The target is a DUF5615 family PIN-like protein from Bacteroidota.

Target sequence: MKILFDQNISFRLVNRVKDIFPLAHQVREVGIENFSDREIWLYAQKENYIIVTFDSDFYDFSVIWGQPPKIILIKSFNQTSDNIEGLLRKHLKTIHAFSEDEELACLEIIDRASKK

Starting nanobody, numbered sequentially along the chain: QVQLVESGGGLVQAGGSLRLSCAASGITFRRSTMAWYRQDPGKQRALVARILPIGMTKYDDSVKGRFTISRDNAKNTVHLQMNSLKPEDTAVYYCNAREEGSEEDYWGQGTQVTVSS

Folding the sequences together gives this model.
């Protein structure tokens, strides 16, 4: 599966998860950092990316327009690269199942440790 | 070694047209995002137009409808067709390239565009 990380997710995280997501890119690595959220959504649709983001605007797009693209929304107060890497690895099986699901447009990953 | 060579700049009257060209070597052109930037004296370079490998484009609002970016993957060239030129379009124009999966920007030498009123 191809993962597209939005601008708020660091290049360090993207490089560190290449072992589990070898086709992953951050929006700057595909030249769309100047694009609107809607244009990024359209790019991901055309290029068969799943968008990984902290931004609920992409969830709103999934409600309005559905999939493709699929959206993974991470909800965490601890957005350090170490913590987000841990969340992605912890939920890797769920992410793979989601990527193959024919109906679900959005997967929410909620960090319970930061939930208070 | 990446090289980007711009051409096609010059002096033109307001309302006229110019076509900028950029020849690229040392990159995988078909998988590179190509762009044109402009620089006014004492200012930072600003995006004018960008074209992705898949053909999607982005334009600065001030040039929409007047400028068209295009690419020729067979010749490793990117072009900027500049129509309905205004004196405000006067600047040095730079070709920019970024390969897919890279953060590195490559720049050409720049070409002067001067639009007389």
């Amino acid at each position: 599966m191809k993962i597209l990380f939005d601008q708020n997710i660091s290049f360090r995280l993207v490089n560190r998860v290449k072992d589990i997501f070898p086709l992953a890119h951050q929006v700057r690595e595909v030249g769309i950092e100047n694009f609107s959220d809607r244009e990024i959504w359209l790019y991901a649709q055309k290029e068969n990316y799943i968008i990984v983001t902290f931004d609920s605007d992409f969830y709103d797009f999934s409600v309005i327009w559905g999939q493709p693209p699929k959206i993974i929304l991470i909800k965490s107060f601890n957005q350090t690269s170490d913590n987000i890497e841990g969340l992605l690895r912890k939920h890797l099986k769920t992410i793979h199942a989601f990527s193959e699901d024919e109906e679900l447009a959005c997967l929410e990953i909620i960090d319970r440790a930061s939930k208070k | 070694q990446v090289q980007l060579v711009e051409s096609g700049g010059g002096l033109v009257q307001a309302g006229g047209s110019l076509r900028l060209s950029c020849a690229a070597s040392g990159i995988t052109f078909r998988r590179s995002t190509m762009a044109w930037y402009r620089q006014d004296p004492g200012k930072q370079r600003a995006l004018v137009a960008r074209i992705l490998p898949i053909g999607m484009t982005k334009y600065d609002d001030s040039v929409k409808g007047r400028f068209t970016i295009s690419r020729d993957n067979a010749k490793n060239t990117v072009h900027l067709q500049m129509n309905s030129l205004k004196p405000e379009d006067t600047a040095v124009y730079y070709c920019n390239a970024r390969e897919e999966g890279s953060e590195e920007d490559y720049w050409g030498q720049g070409t002067q565009v001067t639009v007389s009123s």

Every structure and every effect on binding described here is computed rather than measured.

## Mutant 1: R98K and D105W

Against the target, R98K with D105W makes for a far worse predicted binder. In the parent, CDR3 residue Arg98 forms a salt bridge with target Glu33 and hydrogen-bonds to the backbone of target Arg28, whose side chain pairs with binder Asp105. Lysine keeps the charge at 98 but offers fewer hydrogen bonds, and tryptophan cannot form a salt bridge. The mutant has no reliable docked position, and we cannot say which swap is responsible.

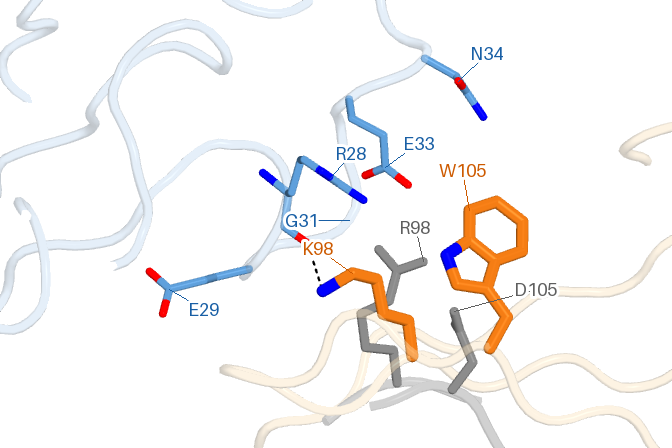
R98K and D105W near target Arg28, Glu29 and Glu33, with old side chains in gray, new ones in orange and target residues in blue. In every panel, a dashed line is a polar contact in that particular model; only those that persist from model to model count as bonds in the text.

## Mutant 2: G101F and D105E

With G101F and D105E, predicted binding is tighter than the parent's. Gly101, in CDR3, offers only a backbone hydrogen bond to target Glu29. Phenylalanine keeps it and lays a ring against target His25, Glu29 and Val30. Glu105 makes no lasting contact, so the bridge to target Arg28 goes, and binder Leu47 and Glu103 lose touch with target Asn34 and Phe11, respectively. The new packing plausibly outweighs these losses, though the swaps are not separated here. Both carry forward.

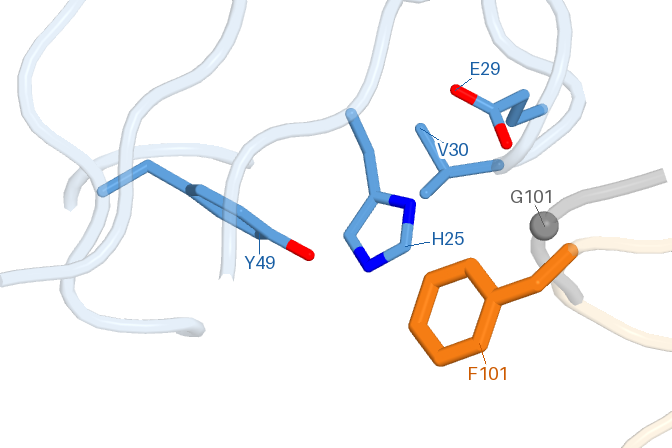
G101F beside target His25, Glu29, Val30 and Tyr49.

## Mutant 3: F101Q

Under F101Q, the predicted affinity falls sharply. The parent's ring covers target His25, Glu29 and Val30, whereas the glutamine mutant finds no convincing pose. A flexible, polar side chain probably suits this patch poorly. Losing the ring may not be the whole story, since the starting design docks with glycine here.

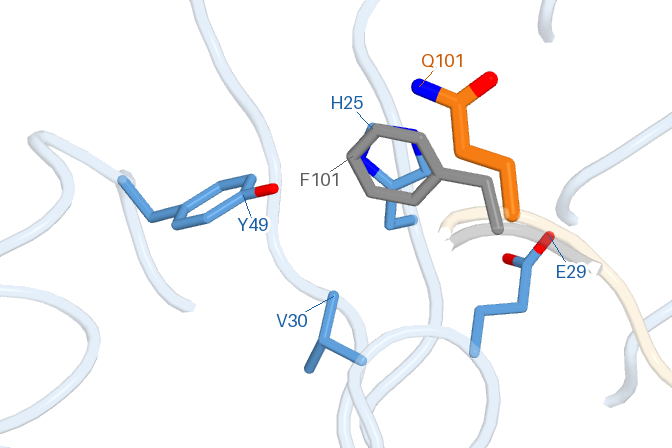
F101Q beside target His25, Glu29, Val30 and Tyr49.

## Mutant 4: I54Y and F101A

Together, I54Y and F101A make for a much poorer binder in the model. Ile54, in CDR2, rests against Tyr43, Lys46 and Glu47 on a target helix. Tyrosine adds bulk there, while alanine strips away the CDR3 ring that meets target Val30. No dependable complex emerges, and either swap could be the cause.

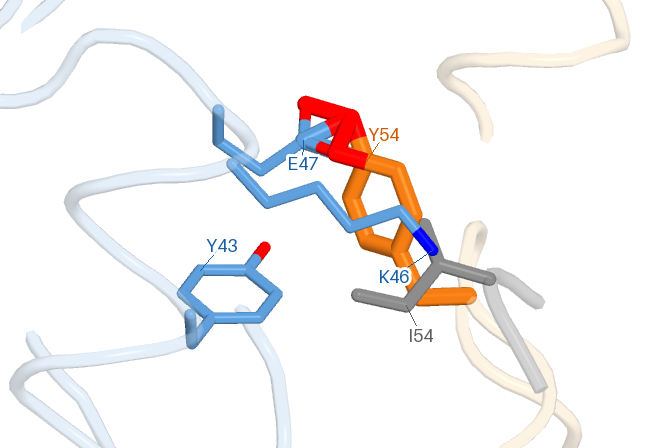
I54Y beside target Tyr43, Lys46 and Glu47.

## Mutant 5: K58R

K58R gives a probably looser complex than the parent. Lys58, in CDR2, lies against target Phe35 and forms a salt bridge with Glu39. Arginine retains both interactions, and also touches target Asn34 and hydrogen-bonds to its backbone. The contacts do not explain the decline, a reminder that more of them need not mean a better interface.

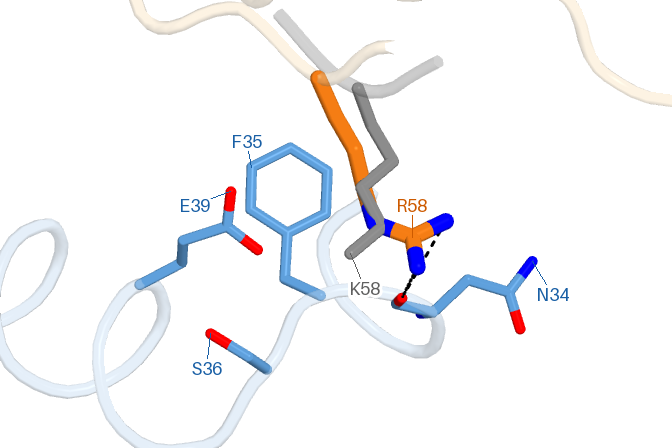
K58R beside target Asn34, Phe35 and Glu39.

## Mutant 6: L52E and E100D

Under L52E and E100D, the computed affinity drops steeply, and the pose becomes uncertain. Leu52, in CDR2, nestles among target Gly31, Ile32, Phe35 and Tyr43, while CDR3 residue Glu100 only grazes target Glu29 and Tyr43. I suspect the cost of burying a carboxylate in that largely hydrophobic patch, but the shorter side chain at 100 may contribute.

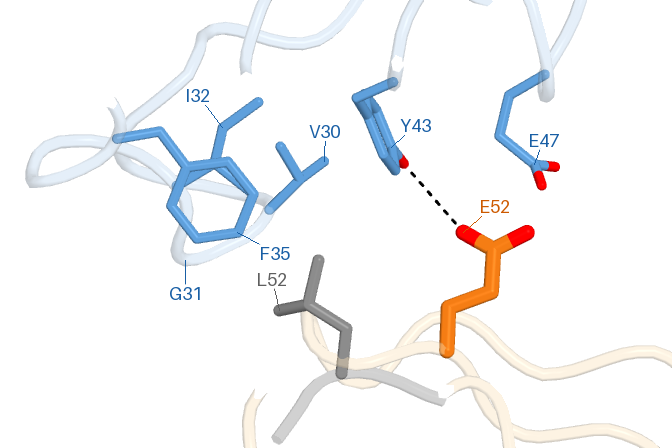
L52E among target Gly31, Ile32, Phe35 and Tyr43.

## Mutant 7: I54Y

On its own, I54Y makes for a far weaker predicted binder. Isoleucine's packing against target Tyr43, Lys46 and Glu47 gives way to no trustworthy pose at all. The long, rigid ring may simply not fit against this helix. This swap would suffice to explain mutant 4, which therefore tells us little about alanine at 101.

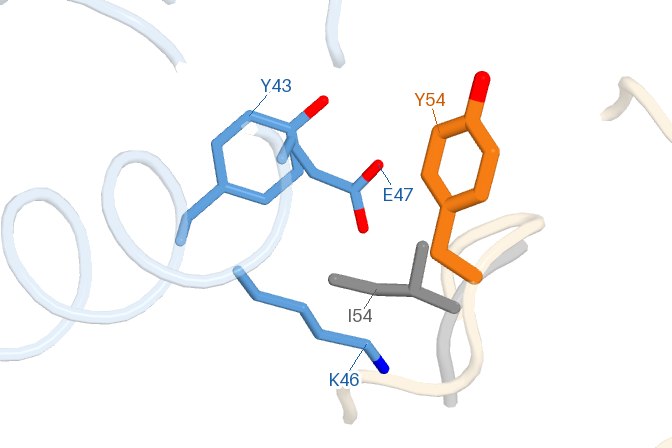
I54Y against target Tyr43, Lys46 and Glu47.

## Mutant 8: R50N and F101D

With R50N and F101D, binding is expected to be much looser than the parent's. Arg50, in CDR2, bridges to target Glu33 and hydrogen-bonds to the backbone of Gly31. Asparagine is shorter and neutral, and aspartate at 101 would put a negative charge where the ring meets target Glu29. The model cannot place this mutant with any certainty, and both swaps are plausible culprits.

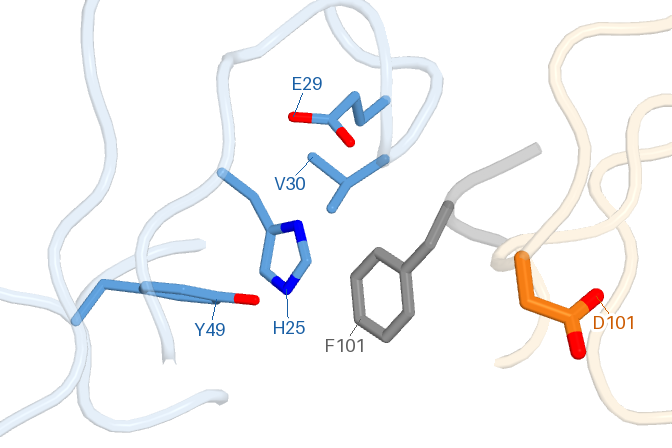
F101D laid onto the parent's pose, near target His25, Glu29 and Val30.

## Mutant 9: E100D and F101H

Under E100D and F101H, the modelled affinity moves far downward, with no settled pose. Histidine keeps a ring at 101, but a smaller, more polar one that may cover target Val30 less well. Glu100 makes only glancing contact in the parent, yet both mutants carrying Asp100 fare badly, so we cannot blame histidine alone.

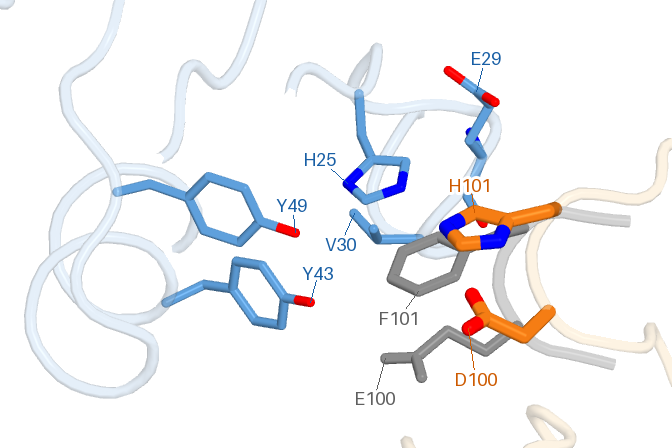
F101H and E100D near target His25, Glu29, Val30 and Tyr43.

## Mutant 10: R50K

Against the target, R50K makes for a better predicted binder. Lysine preserves arginine's salt bridge to target Glu33 and its hydrogen bond to the Gly31 backbone, and adds a hydrogen bond to Asn34. The compact amino group seems to fit this target loop better than the broad guanidinium does. The swap joins the parent.

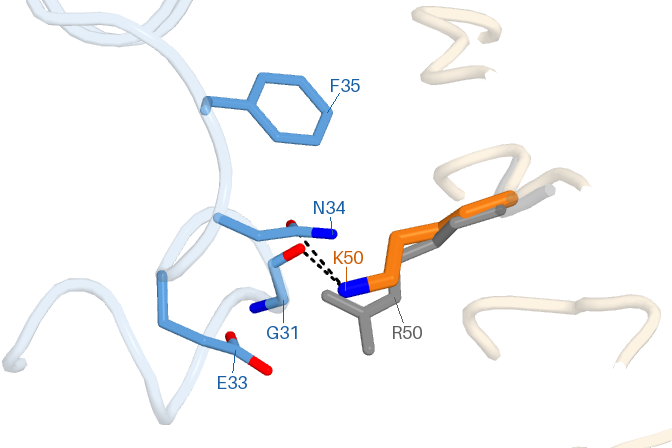
R50K beside target Gly31, Glu33 and Asn34.

## Mutant 11: L52I

L52I yields a complex that is probably tighter than the parent. Isoleucine still contacts target Gly31, Ile32 and Tyr43, but gives up leucine's contact with Phe35. Branching closer to the backbone may seat it more comfortably, although the contacts alone do not account for the gain. This swap is also kept.

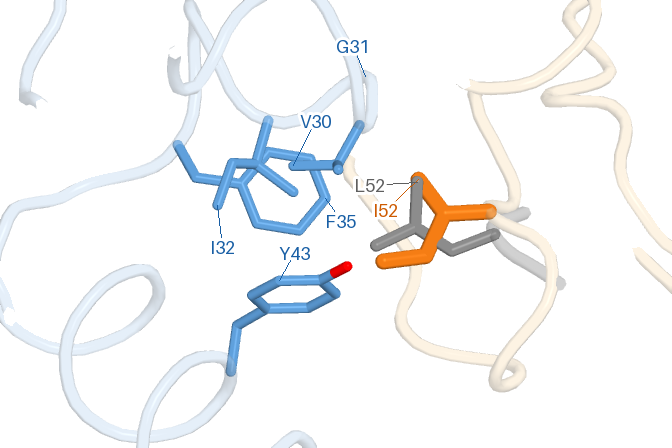
L52I among target Gly31, Ile32, Phe35 and Tyr43.

## Mutant 12: F101Y

Under F101Y, the predicted affinity hardly moves. Tyrosine reproduces phenylalanine's packing with target His25, Glu29 and Val30, along with the backbone hydrogen bond to Glu29. The shared ring appears to do the work, and the hydroxyl finds no new partner. The parent keeps Phe101.

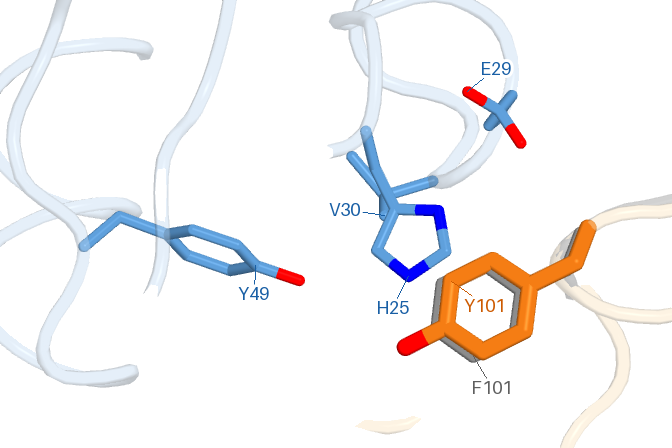
F101Y beside target His25, Glu29, Val30 and Tyr49.

## Mutant 13: R98Y

R98Y makes for a much worse binder by prediction. The mutant still docks, but Tyr98 merely leans on target Glu29, without arginine's salt bridge to Glu33 or its hydrogen bond to the Arg28 backbone. Elsewhere, binder Lys50 gains contact with target Phe35, and binder Ile52 loses target Gly31. Arginine's polar interactions seem to be worth much more than the relief of removing a positive charge near target Arg28.

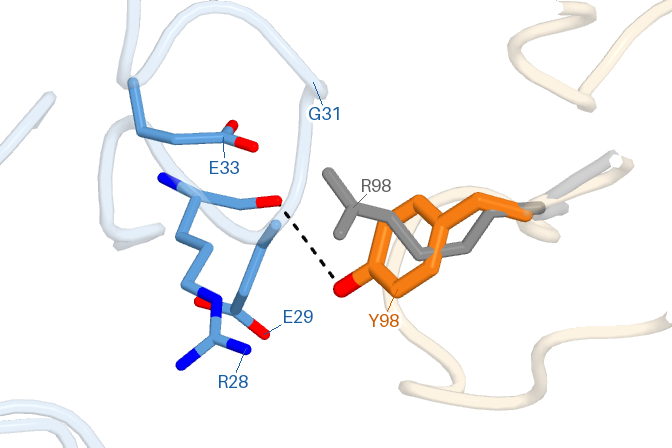
R98Y near target Arg28, Glu29, Gly31 and Glu33.

## Mutant 14: K50M and K58A

With K50M and K58A, the complex is likely far looser than the parent, and no clear pose survives. These CDR2 lysines pair with target Glu33 and Glu39, respectively. Methionine has a similar length but cannot replace Lys50's charge or hydrogen bonds, and alanine is too short to reach target Phe35 as Lys58 does. Lost charge pairing is a reasonable explanation, though we cannot divide the cost between the swaps.

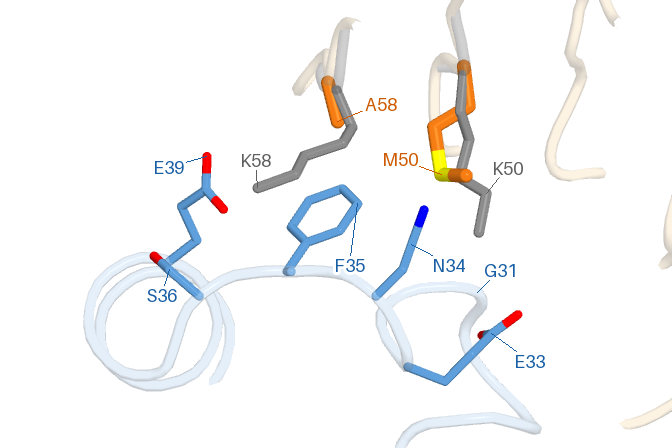
K50M and K58A laid onto the parent's pose, near target Glu33, Asn34, Phe35 and Glu39.

## Mutant 15: I52R

Under I52R, the expected affinity falls a long way. Isoleucine fits against target Gly31, Ile32 and Tyr43, but with arginine the model finds no credible placement. Taken with the glutamate in mutant 6, this suggests that the patch wants a compact hydrocarbon and takes poorly to either charge.

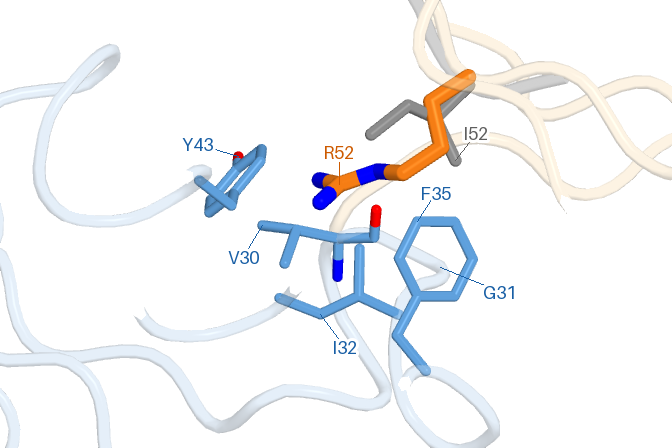
I52R laid onto the parent's pose, among target Gly31, Ile32, Phe35 and Tyr43.

## Mutant 16: R98E

Against the target, R98E makes for a far poorer predicted binder, without a well-defined pose. Glutamate could in principle pair with target Arg28, but it would face Glu33 with a like charge and cannot donate arginine's hydrogen bond to the target backbone. As with tyrosine, losing those interactions probably dominates.

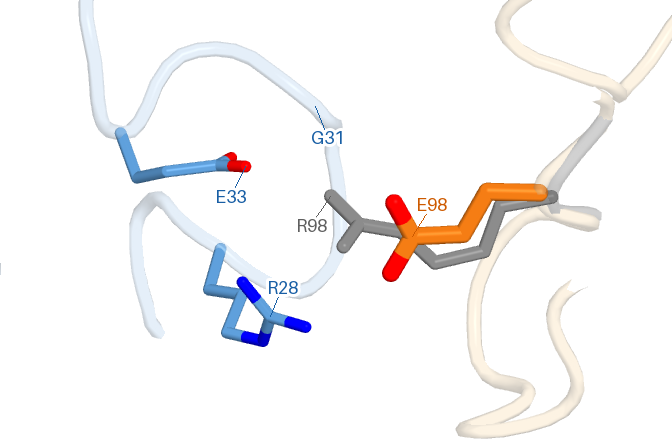
R98E laid onto the parent's pose, near target Arg28, Gly31 and Glu33.

## What this target wants

The best design is mutant 11, which carries R50K, L52I, G101F and D105E. It is predicted to bind far better than the starting nanobody, and its interface is modelled with confidence.

Final sequence: QVQLVESGGGLVQAGGSLRLSCAASGITFRRSTMAWYRQDPGKQRALVAKIIPIGMTKYDDSVKGRFTISRDNAKNTVHLQMNSLKPEDTAVYYCNAREEFSEEEYWGQGTQVTVSS

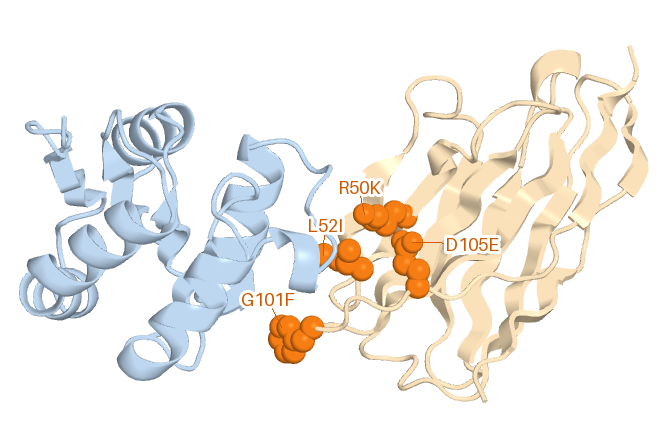
The final complex, with the target in pale blue, the binder in pale orange and side chains that differ from the start as orange spheres.

The predictions favor positive charges in CDR2 and CDR3 facing the target's glutamates. Binder Lys50 and Arg98 converge on target Glu33 while hydrogen-bonding to the nearby backbone, and binder Lys58 pairs with target Glu39. Shape matters as well as charge, since lysine is preferred to arginine at both 50 and 58.

Alongside these, the predictions favor compact hydrophobic side chains around target Tyr43, supplied by binder Ile52 and Ile54, with the untested Met56 also reaching target Phe35 and Glu39. Position 101 does best with phenylalanine or tyrosine over target His25, Glu29 and Val30. Binder Glu100 also ends up against Val30, though its role is never isolated, and the salt bridge from 105 appears dispensable.

The swaps to avoid, on these predictions, are arginine at 52, tyrosine at 54, glutamine at 101, and tyrosine or glutamate at 98. Removing the positive charges at 50 and 58, or placing an acid at 52 or 101, also looks unfavorable, though that evidence comes only from paired swaps.